The target is Cullin-associated and neddylation-dissociated protein 1 from Neoptera, and the sequence used may represent a single domain of it.

Target sequence: MFQGYPRELLPVTVPGIPSMHICLDFIPELMSQPSIEKQVFAVDLTSYLALRYTVPKSLSVARLAVNTLATLLGVLPSVSRAQLFTPVLSSLVRICRAFPPLVDDTVQLLLQLGRMCEAQKSLIGSMPSHADFESDMKLNEMLCDESRRTYIHILKEAVLKVQVY

Its site is a mostly helical surface, bordered by loops, where hydrophobic patches lie beside charged side chains. The starting design is a 75-residue minibinder.

Starting sequence: SSEKPAKEFQAEVRFDVIVPPLLEDSEGFTPRQQELANRLSEIADRVEANGQKFESEEQLKEFIRLLDELEKEYQ

The two are predicted to dock like this:
Amino acid sequence: MFQGYPRELLPVTVPGIPSMHICLDFIPELMSQPSIEKQVFAVDLTSYLALRYTVPKSLSVARLAVNTLATLLGVLPSVSRAQLFTPVLSSLVRICRAFPPLVDDTVQLLLQLGRMCEAQKSLIGSMPSHADFESDMKLNEMLCDESRRTYIHILKEAVLKVQVY
Amino acid sequence: SSEKPAKEFQAEVRFDVIVPPLLEDSEGFTPRQQELANRLSEIADRVEANGQKFESEEQLKEFIRLLDELEKEYQ
């Protein structure tokens, strides 16, 4: 099991160990936990499993990951939202690379994330006496830029799969 | 045709998924960002009129180049 396992090792772990596809069975439980850390780990693990195991089960789990993130986007407060989405942006790129059918939903998720970050930018700017103002503003600005860069990158990779003449 | 994992996940990406996100309004779009989005939209219109296929490899390369430039605006 991956309790406490550093996410930084997943790029080596998933390709390097036989039968890692059995981890797909644990993703739904990890994603259901009320822990941002576990949710991030589950999405990141899913993204590497998707690249190694291009099979129907991996697509189902990856779709669950994207759908769960969409639900969480609608309910998380801004700090928790940033803590979840900042580390999973690269995971979403990998998921879309493995499974082009998920591109549409993933891009729509990132567009909504960007819209919420723009709205939050105005709100934070109206509360400069907030104790964590500088940190919250910086985190929100980074997420806003990174979400846009990410969906553009996903679209760029998707375009390479469109048929030429 | 018994091989299941190899090709069933290579569904075509529809071009109408690509263009609307690039035209999304946002506060603070720079003139540069708007110019890139407009040029991407012009190519996309031609691709759509051409049966969802790029007219040439040169057109594809230009579209990719414009997307790459737009991506760099957020770095």

Initially, an N-terminal binder loop lies against target Leu59, Phe99 and Pro100, and binder helix 1 meets target Asp104, Val107 and Leu155. Binder helix 3 follows the target from Asp145 to Val164, and the loop preceding it pairs with the target's C-terminal tail. All structures and binding outcomes described here are computed, not measured.

## Mutant 1: V17K

Binder Val17, in helix 1, rests against target Asp104. In the prediction, V17K appears highly beneficial to binding, and the mutant becomes the running best. Lys17 still touches Asp104, while binder Phe15 gains target Val159 and binder Ile18 shifts from Val159 to target Val103 and Tyr151. A positive side chain probably suits the neighboring carboxylate better than valine does, although no salt bridge is seen in this model.

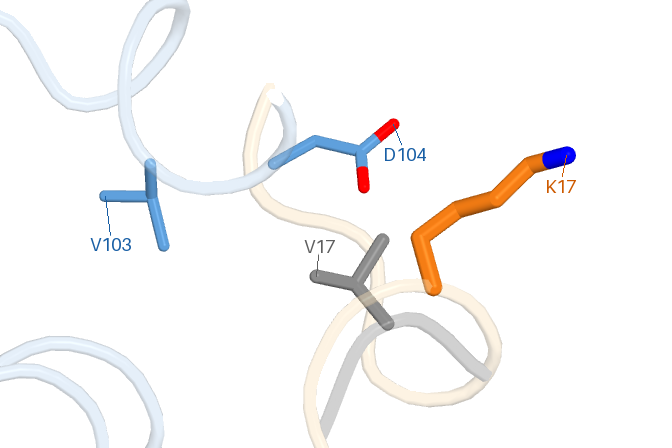
V17K beside target Val103 and Asp104, with the old side chain in gray, the new one in orange and target residues in blue. Here and below, any dashes link polar atoms that lie close in one sampled model; the text goes by what most predictions agree on, which may be fewer bonds.

## Mutant 2: E27Q

Binder Glu27, in a loop, makes a backbone hydrogen bond to target Arg148. Evaluated computationally, E27Q hurts binding and is dropped. Gln27 only grazes Arg148, and binder Ile18 loses its contacts with target Val103 and Tyr151. Removing a negative charge near the arginine may loosen the loop.

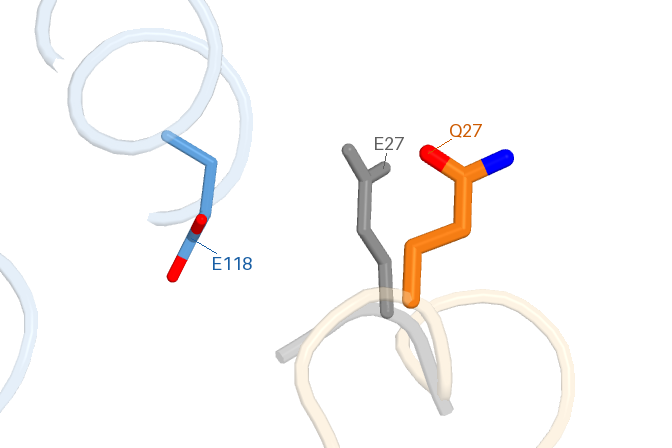
E27Q, shown with target Glu118.

## Mutant 3: F54Y

Binder Phe54, in the loop before helix 3, lies against target Val159, Val162 and Val164 and pairs its backbone with target Gln163 and Tyr165. The F54Y mutant is predicted to associate about as readily as the running best, so Phe54 stays. Tyr54 preserves the pairing and the contacts with Val162 and Val164, but trades packing on Val159 for a hydrogen bond to its backbone. The exchange seems roughly even.

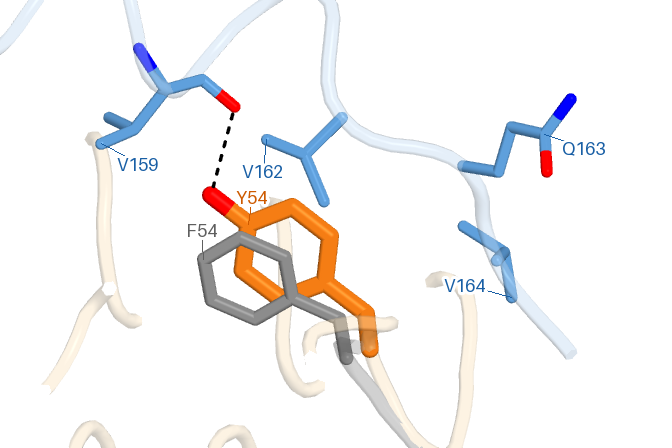
F54Y among target Val159, Val162, Gln163 and Val164.

## Mutant 4: F9S and Y74D

Binder Phe9, in the N-terminal loop, touches target Thr54, Leu59 and Phe99. Binder Tyr74, in helix 3, covers target Asp145, Arg148, Arg149 and Ile152. The binder bearing F9S and Y74D is predicted to engage the target far less tightly than the running best does, and is discarded. Ser9 holds no lasting contact, and Asp74 only brushes Asp145 and Arg148. Losing aromatic surface at both sites is the likely cause, though the share of each swap is unknown.

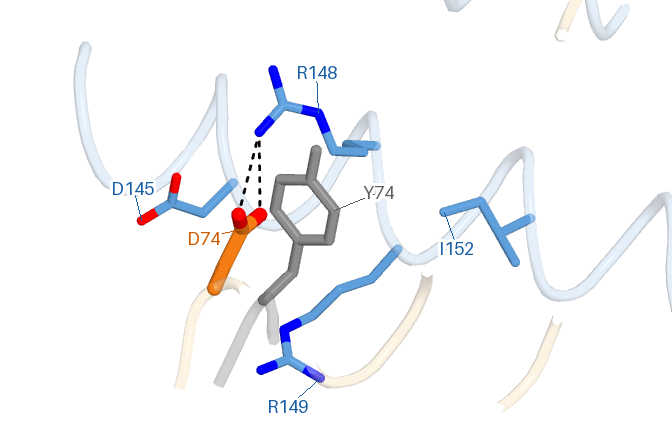
Y74D beside target Asp145, Arg148, Arg149 and Ile152.

## Mutant 5: Q33R and L60K

Binder Gln33, in helix 2, has no persistent target contact, and binder Leu60, in helix 3, touches target Val164. Under Q33R and L60K, the interface is expected to become stronger, and both swaps are carried forward. Arg33 also lacks a stable partner. Lys60 lies along target Leu160 and Val164 and hydrogen-bonds to the backbone of target Leu160 and Val162. Its amine plausibly satisfies exposed carbonyls where the target helix ends, but a contribution from Arg33 cannot be excluded.

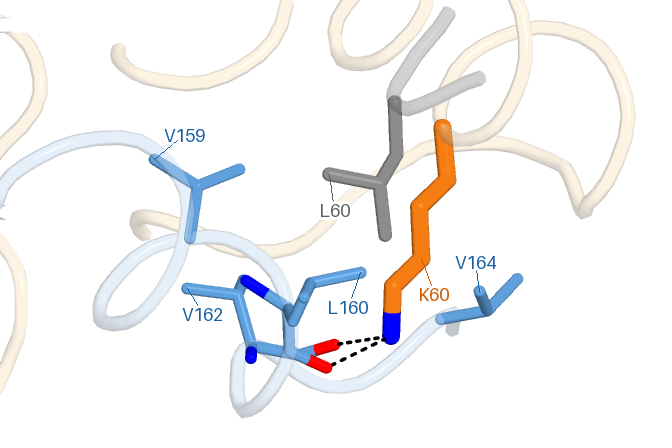
L60K beside target Val159, Leu160, Val162 and Val164.

## Mutant 6: K60A and Y74F

Binder Lys60 bonds to the target backbone at Leu160 and Val162, while binder Tyr74 covers the patch around target Arg148 and Ile152. Together, K60A and Y74F appear detrimental to predicted binding, and the running best stands. Phe74 keeps the tyrosine's partners, whereas Ala60 loses the hydrogen bonds and scarcely reaches target Val164. The shortened side chain at position 60 is therefore the likelier cause.

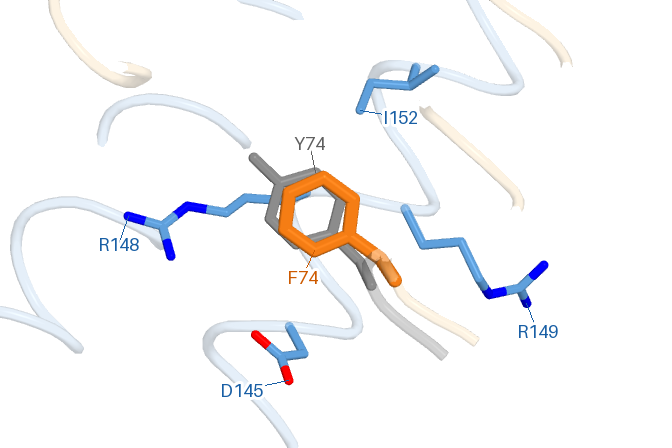
Y74F with target Asp145, Arg148, Arg149 and Ile152.

## Mutant 7: F63I

Binder Phe63, in helix 3, sits against target Val159. When binding is modelled for F63I, the swap hurts, and it is not kept. Ile63 still touches Val159, but binder Phe15 loses target Val162, and binder Lys53 and Phe54 lose their contacts with target Gln163. The larger ring may support the neighboring residues that hold the target's tail.

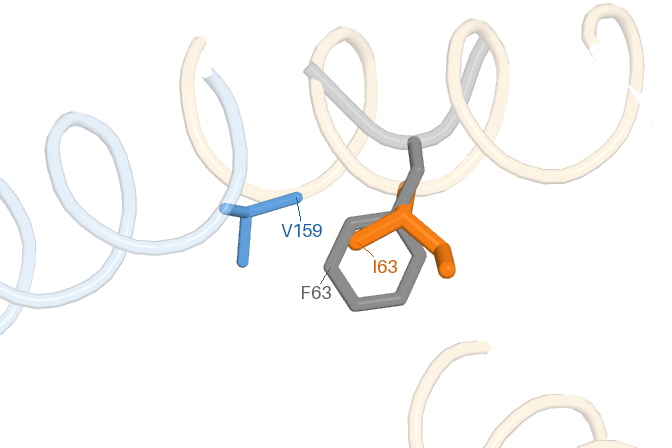
F63I next to target Val159.

## Mutant 8: F15G, E57K and K60F

Binder Phe15, in helix 1, touches target Val159 and Val162. In helix 3, binder Glu57 touches target Val164, and binder Lys60 bonds to the nearby target backbone. The mutant with F15G, E57K and K60F is predicted to associate far less readily than the running best and is set aside. It cannot be placed reliably on the target, so its contacts are unknown. Loss of the Phe15 ring and the Lys60 amine could both contribute.

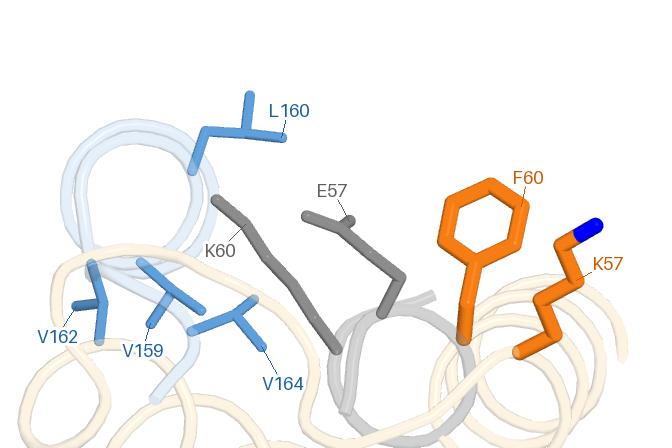
K60F and E57K, with the mutant superimposed on the earlier design's pose, near target Val159, Leu160, Val162 and Val164.

## Mutant 9: I18Y, E57K and Y74F

Binder Ile18, in helix 1, touches target Leu155, binder Glu57 touches target Val164, and binder Tyr74 covers the patch around target Arg148. The binder bearing I18Y, E57K and Y74F is predicted to engage the target more tightly than the running best does, and all three swaps are retained.

Tyr18 spans target Val103, Asp104, Val107 and Leu155, hydrogen-bonds to Asp104 and makes a backbone hydrogen bond to target Tyr151. Binder Lys17 now forms a salt bridge with Asp104. Lys57 hardly meets Val164, and Phe74 keeps the existing contacts. Tyr18 thus seems the main contributor, though no swap is isolated.

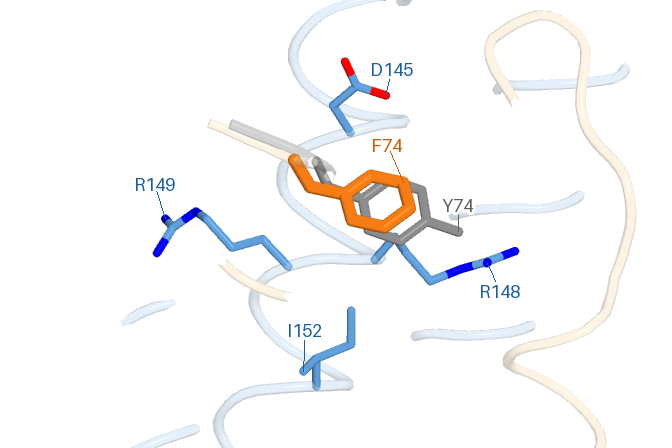
Y74F against target Asp145, Arg148, Arg149 and Ile152.

## Mutant 10: F15P

Binder Phe15 rests on target Val159 and Val162. Under F15P, the modelled interface becomes weaker, so phenylalanine stays. Pro15 only skims Val162, and the salt bridge to target Arg115 passes from binder Glu24 to binder Asp25. Proline probably covers the valines too poorly, and it may also distort helix 1.

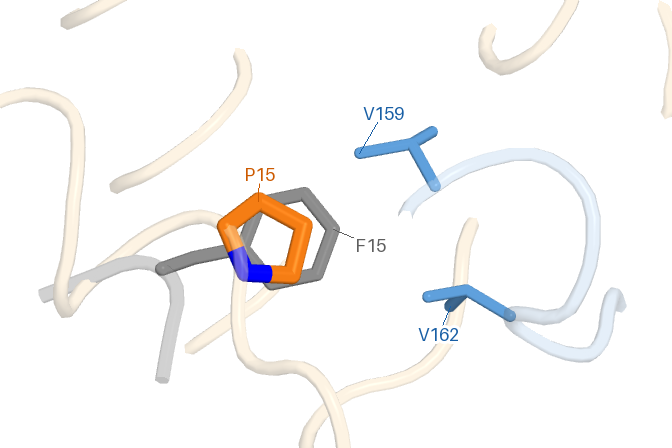
F15P beside target Val159 and Val162.

## Mutant 11: F9Y, Y18I and K60A

Binder Phe9 nestles among target Thr54, Val55, Pro56, Leu59 and Phe99. Binder Tyr18 bonds to target Asp104, and binder Lys60 to the target backbone. Together, F9Y, Y18I and K60A appear strongly detrimental to computed binding, and none is kept. Tyr9 shifts to target Phe99 and Pro101, Ile18 retains only target Val107 and Leu155, and Ala60 just grazes target Val159. The large loss may reflect several anchors weakening at once.

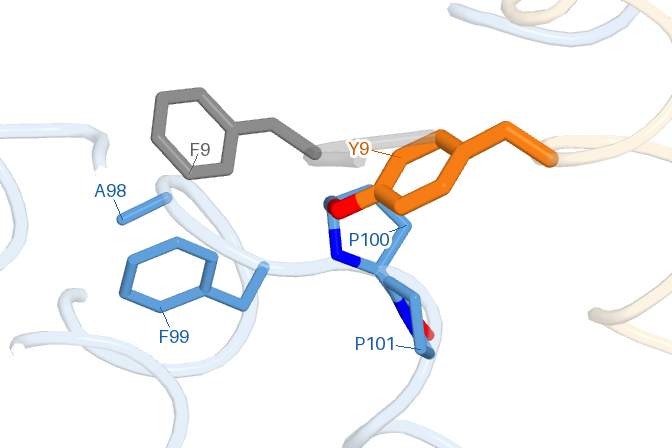
F9Y, with the old binder superimposed on the new pose, near target Ala98, Phe99, Pro100 and Pro101.

## Mutant 12: E55T

Binder Glu55, in a loop, makes only marginal contact with target Val164 and Tyr165. On evaluation, E55T neither helps nor hurts predicted binding, and it is not adopted. Thr55 is equally peripheral, which suggests that this side chain contributes little.

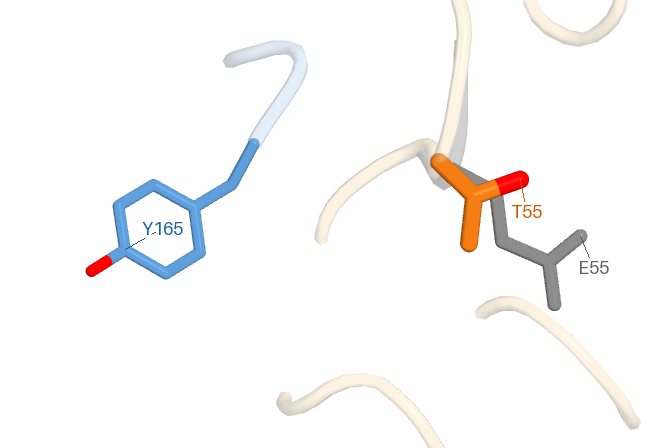
E55T near target Tyr165.

## Mutant 13: F9Y, R33D and F63W

Binder Phe9 occupies the patch around target Leu59 and Phe99, binder Arg33 brushes target Asp145, and binder Phe63 touches target Val159. With F9Y, R33D and F63W, the binder is expected to associate far less readily than the running best, which remains in place. Tyr9 and Trp63 keep their predecessors' partners, Asp33 has no stable contact, and binder Leu67 loses target Leu155. These modest changes do not explain so large a drop. Crowding by the larger rings, or repulsion between Asp33 and Asp145, is possible.

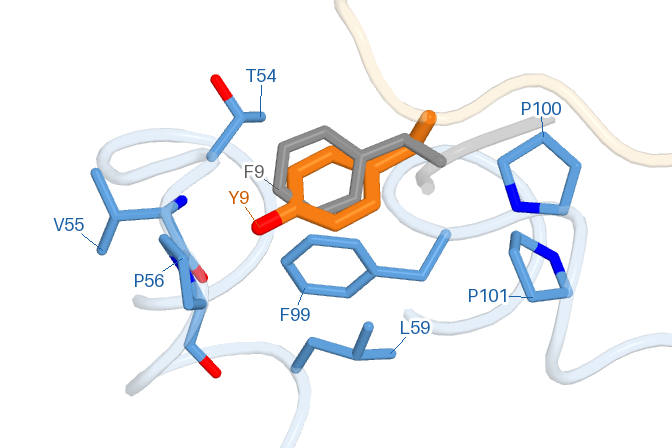
F9Y among target Thr54, Val55, Pro56, Leu59, Phe99, Pro100 and Pro101.

## Mutant 14: L67Y and E71I

In helix 3, binder Leu67 meets target Ile152, Leu155 and Lys156. Binder Glu71 touches target Arg149 and Ile152, hydrogen-bonds to target His153 and forms a salt bridge with Lys156. The binder bearing L67Y and E71I is predicted to engage the target far less tightly than the running best does, and is dropped. No dependable bound arrangement emerges. Tyrosine may be too bulky between the helices, and isoleucine cannot reproduce the polar bonds of glutamate.

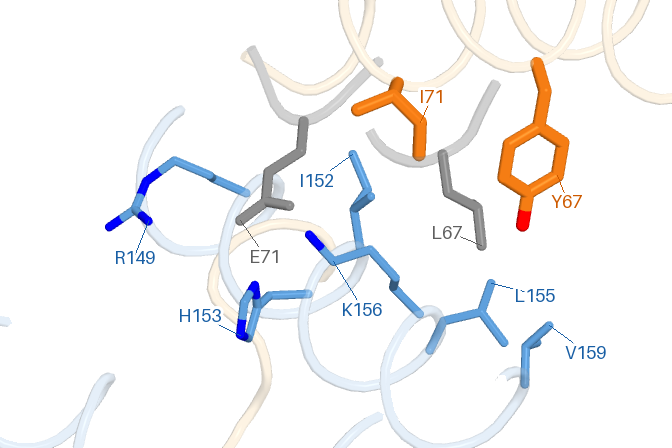
L67Y and E71I, with the mutant superimposed on the earlier design's pose, beside target Arg149, Ile152, His153, Leu155, Lys156 and Val159.

## Mutant 15: F9Y and K60L

Binder Phe9 lies by target Leu59 and Phe99, and binder Lys60 bonds to the backbone of target Leu160 and Val162. Under F9Y and K60L, the interface is predicted to become much weaker, and neither swap is carried forward. Tyr9 has no lasting contact, while Leu60 touches only target Val164 and lacks the hydrogen bonds. Both may matter, although the contacts of Tyr9 vary between mutants and its own effect remains unresolved.

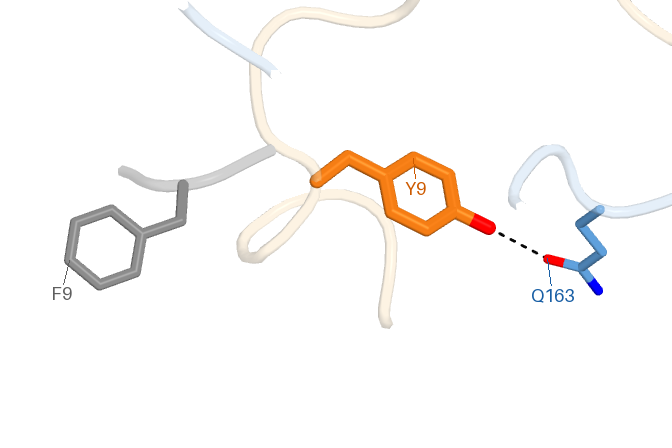
F9Y, with the old binder superimposed on the new pose and target Gln163 drawn.

## Mutant 16: A11M

Binder Ala11, in the N-terminal loop, touches target Pro100 and Pro101. A11M appears inconsequential for predicted binding, so alanine stays. Met11 meets target Pro100 and Val103, while binder Tyr18 loses Val103. The longer side chain seems mainly to redistribute packing.

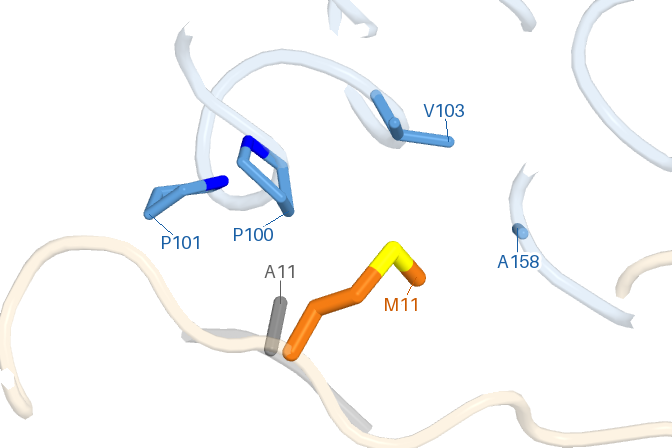
A11M with target Pro100, Pro101, Val103 and Ala158.

## The resulting design

The best design overall is mutant 9, which carries V17K, I18Y, Q33R, E57K, L60K and Y74F. It is predicted to bind far better than the starting design, and its interface is modelled with confidence.

Final sequence: SSEKPAKEFQAEVRFDKYVPPLLEDSEGFTPRRQELANRLSEIADRVEANGQKFESKEQKKEFIRLLDELEKEFQ

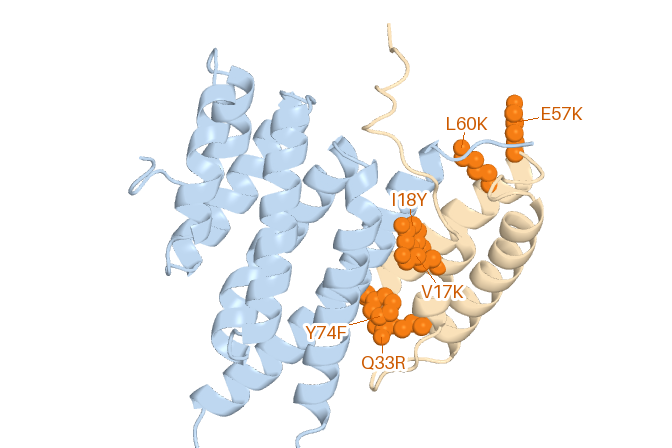
The whole final complex, with the target in pale blue, the binder in pale orange and side chains that differ from the start as orange spheres.

The predictions favor hydrophobic coverage combined with well-placed polar groups. Near target Asp104, they favor lysine at binder position 17, the only gain traced to a single swap, and probably tyrosine at 18. Around target Val159 and the tail, they favor phenylalanine at binder positions 15 and 63, with phenylalanine or tyrosine at 54. Lysine at binder position 60 reaches the target backbone, and every mutant that replaces it fares worse, though always alongside other swaps.

Elsewhere, the favored design places binder Phe9 by target Leu59 and Phe99, and an aromatic ring at binder position 74 across target Arg148, Arg149 and Ile152. Binder Leu67 fits against the same target helix, while binder Asp68 and Glu71 pair with target Lys156. Binder positions 11 and 55 tolerate the swaps tried without gaining from them.

The predictions disfavor replacing the rings at binder positions 15 and 63 with smaller side chains, and neutralizing binder Glu27. On the less direct evidence of combined swaps, they also disfavor serine or tyrosine at binder position 9, aspartate at 74, nonpolar side chains at 60, and L67Y together with E71I.